Substitutions in a minibinder against Helicobacter RsfS

The target was the ribosomal silencing factor RsfS from Helicobacter, modelled with this sequence: MQENRQEAIEVICQIIEDKKGEDIEIFNLKDTDYFVDFVVIATALIDRHAMALLEELKKQLKAKGESFFHIDEENPDWIVIDLGDIIVHLFTENQRKKFNLEEFLQKLLQEKERKDKNV

The starting design was a helical minibinder of 80 residues: QISLEELIKIAKEEVRKLPRKQAERLIRLVKLAKKYPELIKFLKGAPGSPLLLRISKEAAKKSKEERQKVIEAMEKELAQ

Predicted complex (target, then binder):
């Protein structure tokens, strides 16, 4: 992992923590079949809280020189922030449980771990 | 729903226009879309462009052989 990408992940997590986002999970998906290197998942309390998290992430990440490939904020119960190699998912709790993205990503990580042990 | 020929044309054009990392990401998305059908529901915003999402969705609808042709065309374009 590049040192500046680790720094970007740390900044993302700090912003989310400072703004009271909860249940932050970080997935390092390098060397898996996934199409991006890192995924950050966090829970927002309500729609307005998710929008506040997004606004702060946009502000601070832009200030640090990050580019946004895409931001999907159409439905604040699930916001997607795409930095290219890092994707941040902001869910309300109900949407997080409904989609269970974590289970899918864990499957990919288990497949990678199995391959690494057999090297 | 678009034809294989048109999908290949669109996919090659996007690979040519995109920065290299984004083009590599598109190719990985197309490879994944059939293997993990549930991936489509997580692609909300993930590719960073409606066009990239459309390419991935259309590729997932093609047969295995047709999708392989799309992947090969994109990889060849990137290698140039």
């Amino acid at each position: 992992m590049q040192e500046n990408r680790q720094e970007a992940i740390e900044v993302i997590c700090q912003i989310i923590e400072d703004k009271k986002g909860e249940d932050i999970e970080i997935f390092n998906l390098k060397d898996t079949d996934y199409f991006v290197d890192f995924v950050v998942i966090a829970t927002a309390l309500i729609d307005r809280h998710a929008m506040a998290l997004l606004e702060e992430l946009k502000k601070q990440l832009k200030a640090k020189g990050e580019s946004f490939f895409h931001i999907d904020e159409e439905n604040p119960d699930w916001i997607v922030i795409d930095l290219g190699d890092i994707i941040v998912h902001l869910f309300t709790e109900n949407q997080r449980k409904k989609f269970n993205l974590e289970e899918f990503l864990q499957k990919l990580l288990q497949e990678k771990e199995r391959k690494d042990k057999n090297v | 729903q678009i034809s294989l020929e048109e999908l290949i044309k669109i996919a090659k054009e996007e690979v040519r226009k995109l920065p290299r990392k984004q083009a590599e990401r598109l190719i990985r998305l197309v490879k994944l879309a059939k293997k993990y059908p549930e991936l489509i529901k997580f692609l909300k915003g993930a590719p960073g462009s409606p066009l990239l999402l459309r390419i991935s969705k259309e590729a997932a609808k093609k047969s295995k052989e047709e999708r392989q042709k799309v992947i090969e065309a994109m990889e060849k374009e990137l290698a140039q």

The site combined a target loop bearing Asp33, Tyr34 and Phe35, strands presenting Phe69, His70, Asp72, Trp78, Val80 and Asp82, and a helical surface around Phe104. The binder laid its second helix mainly against the loop and its third against the helical surface, while the loop after the third helix crossed the strands. All structures and changes in binding described here were computed, not measured. Each new design was made from the best one so far, the incumbent, and compared with it.

The first design combined R25I, E38D and L39Q, and predicted affinity was about unchanged. Binder Arg25 had formed a salt bridge with target Asp82 and a hydrogen bond to the Gly84 backbone, whereas isoleucine only grazed target Phe35 and Gly84. Binder Asp38 gave up the salt bridge to target Lys107, and Gln39 kept target Phe104 but left Tyr34. New packing of binder Leu32 against target Phe104 and binder Pro47 against target Phe35 may have compensated. The starting design remained the incumbent.

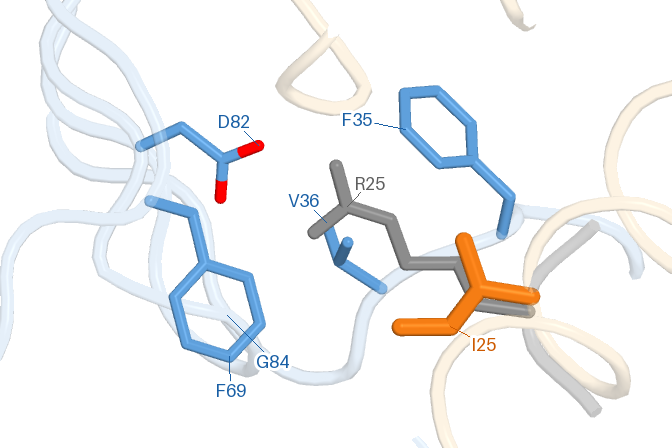
R25I is shown with the old side chain gray, the new one orange, and target Phe35, Asp82, Gly84 and their neighbours blue. Here and below, any dashes link polar atoms that lie close in one sampled model; a bond that most other predictions lack is treated as absent in the text.

The substitutions L32S, E38D and S49A were predicted to weaken binding. The variant could not be placed reliably on the target, so its contacts were unknown. Binder Leu32 had rested against target Asp33 and Tyr34, and a small polar serine may have covered that surface poorly, although its effect was not isolated.

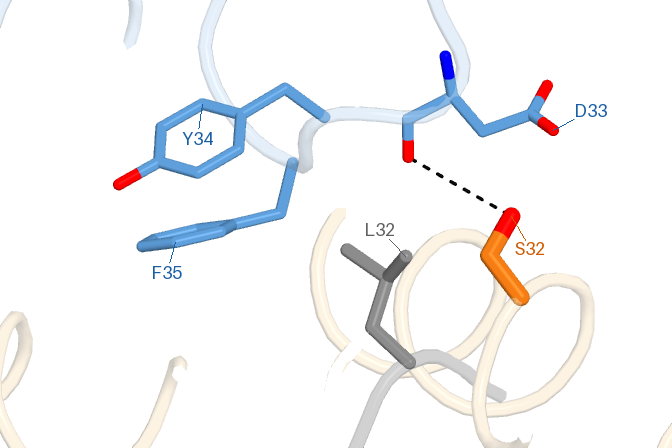
L32S appears beside target Asp33, Tyr34 and Phe35.

With R25F and L32M, the design came out far behind in the prediction, and no dependable binding mode emerged. Phenylalanine could not have paired with target Asp82, but neither could the tolerated isoleucine. The ring's bulk or the more flexible methionine may therefore have contributed.

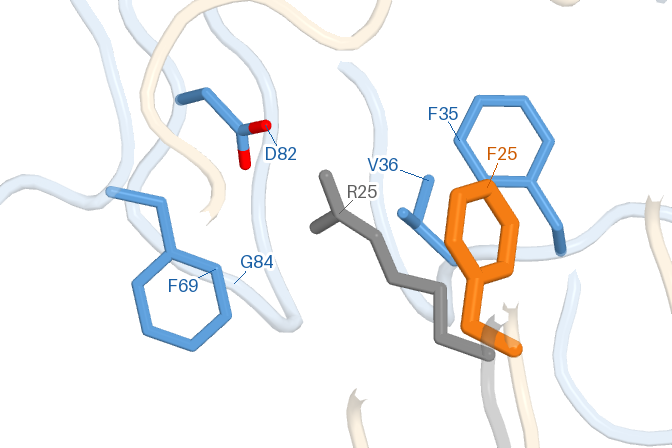
R25F is laid onto the earlier design's pose, near target Phe35, Val36 and Asp82.

A design carrying R25V, E38D and L43F was a poorer predicted binder. Its position on the target was uncertain. Since two of its substitutions resembled those of the first design, one possible cause was the enlargement of binder Leu43, which had lain against target Phe35.

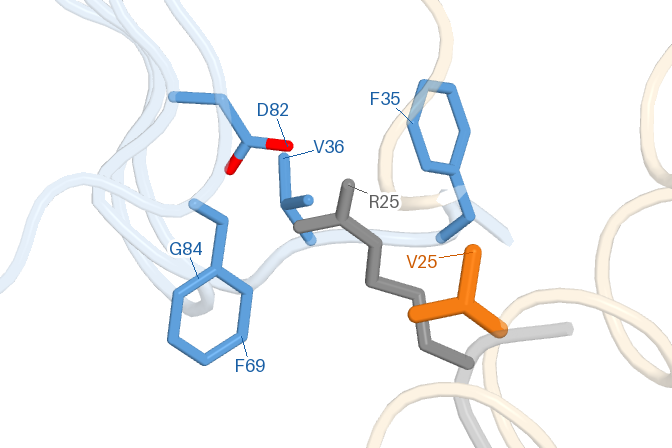
R25V is shown with target Phe35, Asp82 and Gly84.

Pairing R25L with G48Q was predicted to destabilize the complex greatly, and left its geometry unresolved. The backbone of binder Gly48 had hydrogen-bonded to target Asp82, so both substitutions affected partners of the same carboxylate. Glycine also allows backbone angles that glutamine disfavors, which may have mattered in this loop.

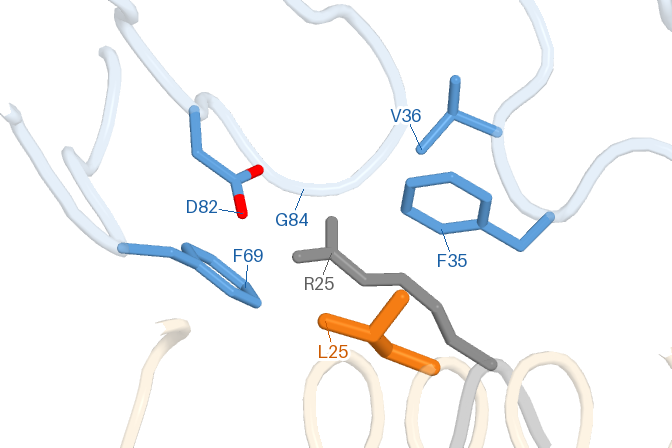
R25L appears among target Phe35, Val36, Asp82 and Gly84.

With L32V, L39F and K41E, predicted affinity was much higher. Binder Val32 touched target Tyr34 and Phe104, where leucine had touched Asp33 and Tyr34, and binder Phe39 met the same aromatic pair as its predecessor. Binder residue 41 went from marginal contact to none that persisted. Elsewhere, binder Tyr36 gained a hydrogen bond to target Asp33, binder Phe42 traded target Phe99 and Phe104 for Trp78, and binder Leu43 left target Phe35. A compact valine beside a larger ring plausibly fitted the aromatic patch better, though no substitution could be credited alone. This design became the incumbent.

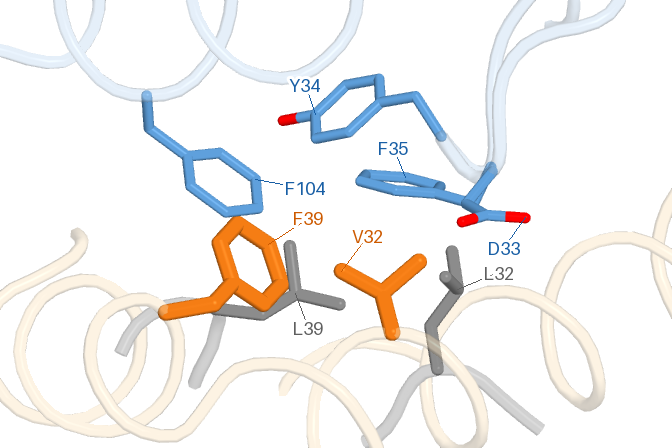
L32V and L39F are shown with target Asp33, Tyr34, Phe35 and Phe104.

Adding R28M and P47F was predicted to weaken binding severely, and no trustworthy arrangement was found. Binder Arg28 had hydrogen-bonded to the backbone of target Tyr34, which a methionine side chain could not reproduce. Binder Pro47 had nestled against target Asp72, Trp78 and Val80, where phenylalanine may have been too large.

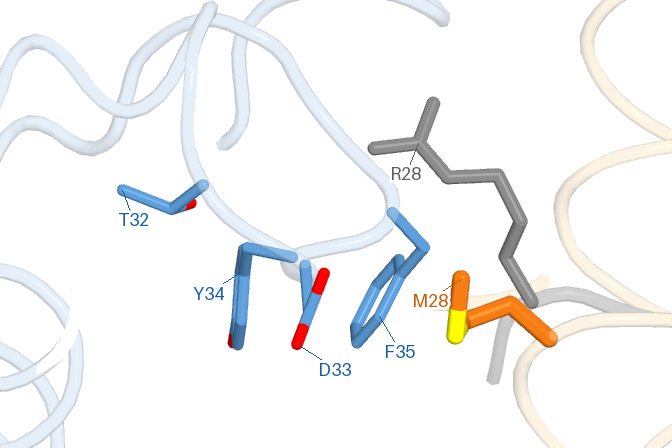
R28M appears beside target Thr32, Asp33, Tyr34 and Phe35.

The combination of P50N and L53F was predicted to stabilize the complex. Binder Pro50 had simply leaned on target His70. Asparagine kept that contact, made backbone hydrogen bonds with target His70 and Asp72, and hydrogen-bonded to Asp82, while binder Ser49 gained bonds to target Asp72. Binder Phe53 reached target Phe35 and Val80, where leucine had made no lasting contact. Both the backbone NH freed by replacing proline and the longer reach of the ring may have helped. Both substitutions were carried forward.

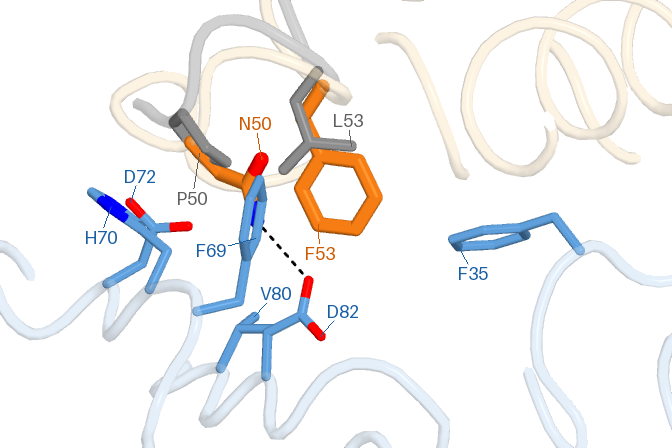
P50N and L53F are shown with target Phe35, His70, Asp72, Val80 and Asp82.

The design with E38N, F39R and N50E was a much poorer predicted binder. The binder shifted, and its residues 38 and 50 disengaged, giving up the salt bridge to target Lys107 and hydrogen bonds to the strands. Binder Arg39 retained target Phe104 but lost Tyr34 and lay near the positive Lys107. Repulsion there, and perhaps between binder Glu50 and the target's aspartates, was a plausible cause.

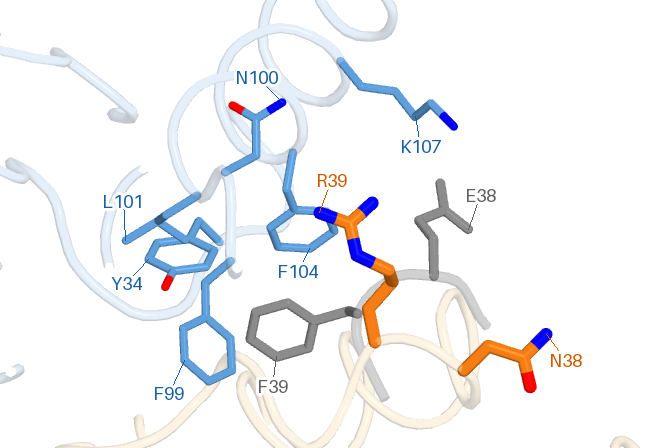
F39R and E38N appear near target Tyr34, Phe104 and Lys107.

After R25E and E41V, predicted affinity was far lower, and the binder had no well-defined placement. Binder Glu41 had only brushed target Phe99, so the likelier cause was the negative charge introduced where arginine had paired with target Asp82.

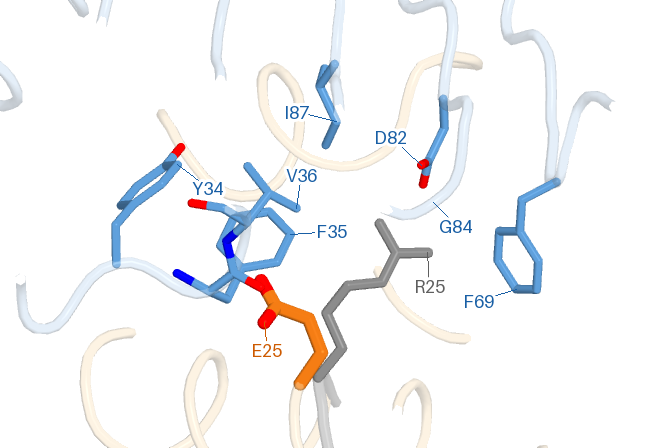
R25E is laid onto the earlier design's pose, with target Phe35, Asp82 and Gly84.

The pair E41Y and G45K came out far behind in the prediction. Both binder positions were peripheral before and after: residue 41 still skimmed target Phe99, and residue 45 exchanged faint contact with target Trp78 and Phe99 for faint contact with Asp72. Hydrogen bonds from binder Ser49 to target His70 and from binder Asn50 to target Asp82 disappeared, suggesting a disturbed loop, but the contacts did not explain so large a decline.

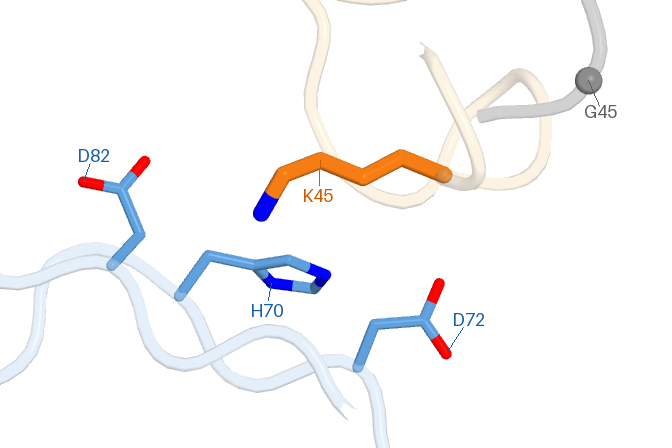
G45K is shown near target His70, Asp72 and Asp82, with the old binder laid onto the new pose.

Together, Q22L, E38M and F39G were predicted to destabilize the complex sharply. No reliable structure resulted. Glycine removed the ring that had lain against target Tyr34 and Phe104 and may have loosened the binder's third helix, while methionine lacked the charge to pair with target Lys107. The part played by binder residue 22, formerly against target Phe69, was unclear.

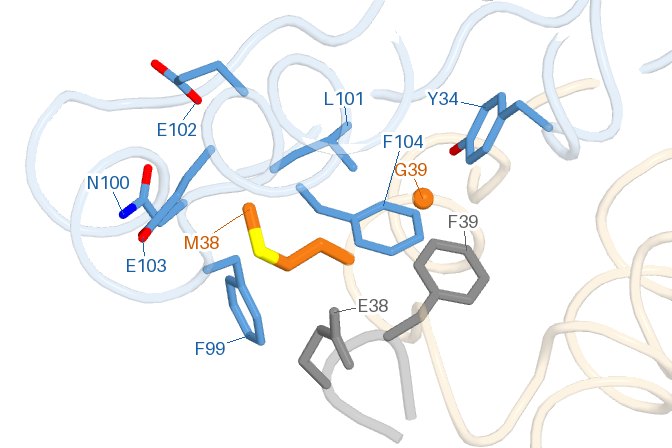
F39G and E38M are laid onto the earlier design's pose, near target Tyr34, Leu101 and Phe104.

Introducing R25M and F53A gave a much lower predicted affinity. Binder Met25 still touched target Phe35 but lacked arginine's polar bonds, and binder Ala53 fell short of target Phe35 and Val80. Binder Ser49 also lost hydrogen bonds to target His70 and Asp72. These neighbouring losses probably compounded one another.

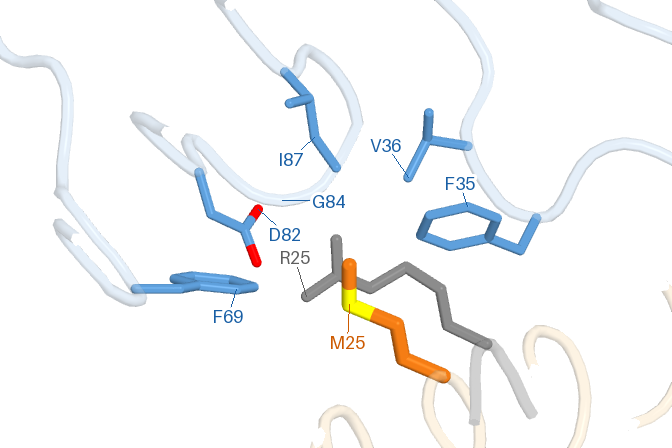
R25M appears with target Phe35, Val36, Asp82 and Gly84.

The substitutions R25L and L52P were predicted to weaken binding greatly. Of arginine's partners, binder Leu25 retained only target Gly84, and binder Pro52 lost leucine's contact with target Phe69. Proline may also have distorted the start of the fourth helix, since nearby binder Asn50 no longer bonded to target Asp82.

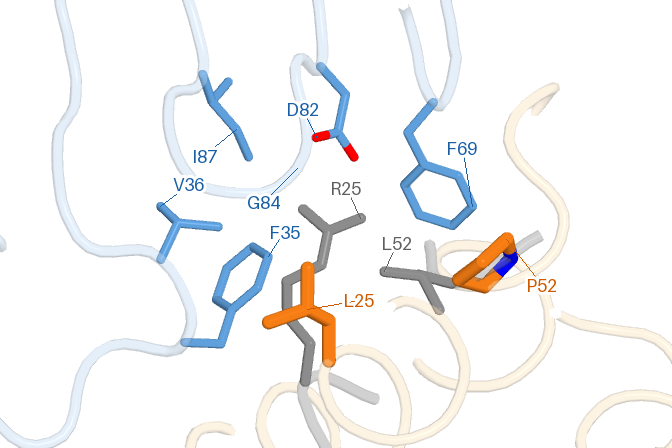
R25L and L52P are shown with target Phe35, Phe69, Asp82 and Gly84.

The substitutions N50S and L51P were predicted to strengthen binding. Binder Ser50 kept the packing and backbone bond with target His70 but relinquished the bonds to Asp72 and Asp82. Binder Pro51 settled against target Phe69, whereas leucine had had no consistent partner. Binder Arg28 gained a hydrogen bond to the backbone of target Thr32, binder Gly48 a backbone bond to target Asp72, and binder Leu52 contact with target Phe35. Proline often suits the first position of a helix and may have steadied this junction, though its effect was not separated from serine's. This design became the incumbent.

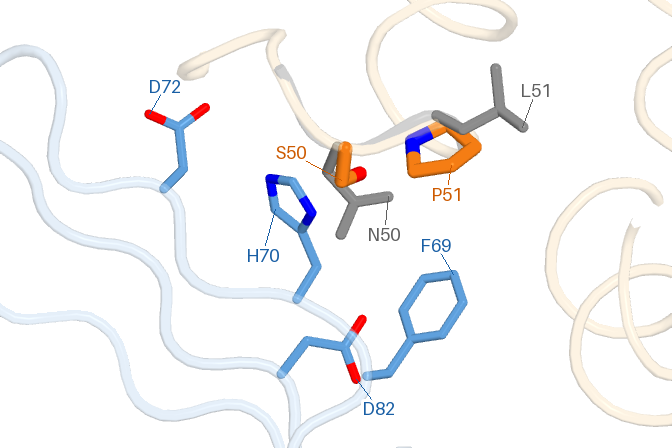
N50S and L51P appear beside target Phe69, His70, Asp72 and Asp82.

A design with Q22F and Y36L was a far poorer predicted binder. Binder Phe22 kept contact with target Phe69 and added Gly84. Binder Leu36 still lay against target Phe104 and Leu108, but tyrosine's hydrogen bonds and packing with target Asp33 and Glu111 were gone. That loss was the more evident explanation, although a cost from Q22F could not be excluded.

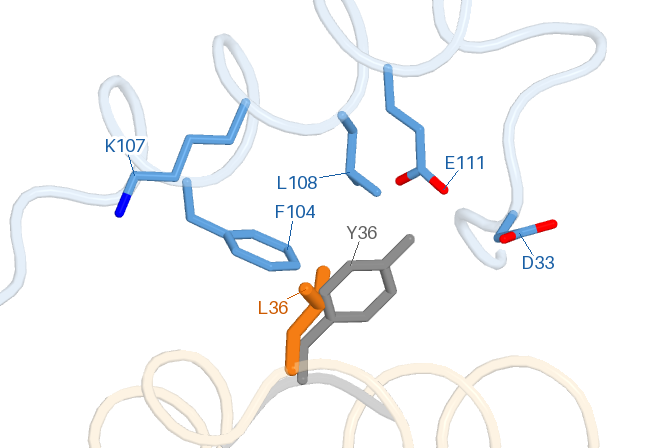
Y36L is shown with target Asp33, Phe104, Leu108 and Glu111.

The best design overall carried L32V, L39F, K41E, P50S, L51P and L53F, and came out far ahead of the start in the prediction, with a confidently modelled interface. Its sequence was: QISLEELIKIAKEEVRKLPRKQAERLIRLVKVAKKYPEFIEFLKGAPGSSPLFRISKEAAKKSKEERQKVIEAMEKELAQ

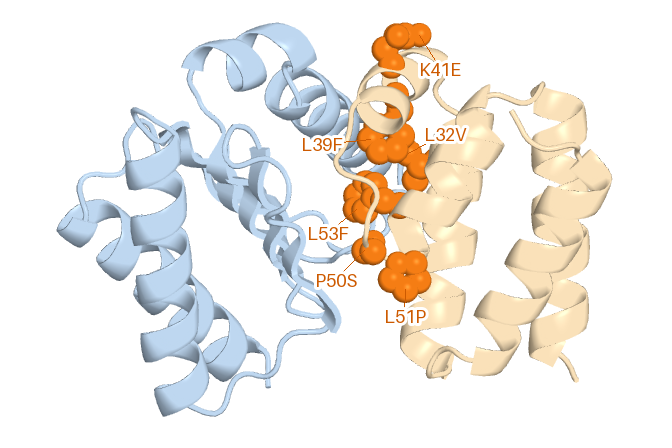
The whole final complex is shown with the target pale blue, the binder pale orange and the side chains that differ from the start as orange spheres.

The predictions favored hydrophobic cover for the target's aromatic residues: a compact Val32 and an aromatic Phe39 from the binder against target Tyr34 and Phe104, and binder Pro51, Leu52 and Phe53 across target Phe69 and Phe35. Around these they favored matched polar groups, with binder Arg25 at target Asp82, binder Arg28 at the target loop's backbone, binder Tyr36 between target Asp33 and Glu111, and binder Glu38 at target Lys107. Along the strands, the preferred binder loop set Pro47 against target Trp78 and Val80, followed by small residues that hydrogen-bonded to target His70 and Asp72.

The predictions disfavored designs that brought like charges together, stripped the ring from binder position 36, 39 or 53, added bulk at 45, 47 or 48, or placed proline at 52. No design lacking binder Arg25 improved, although one with isoleucine held level even without the salt bridge of residue 38. Because substitutions always came in groups, these preferences applied more firmly to the combinations than to any single residue.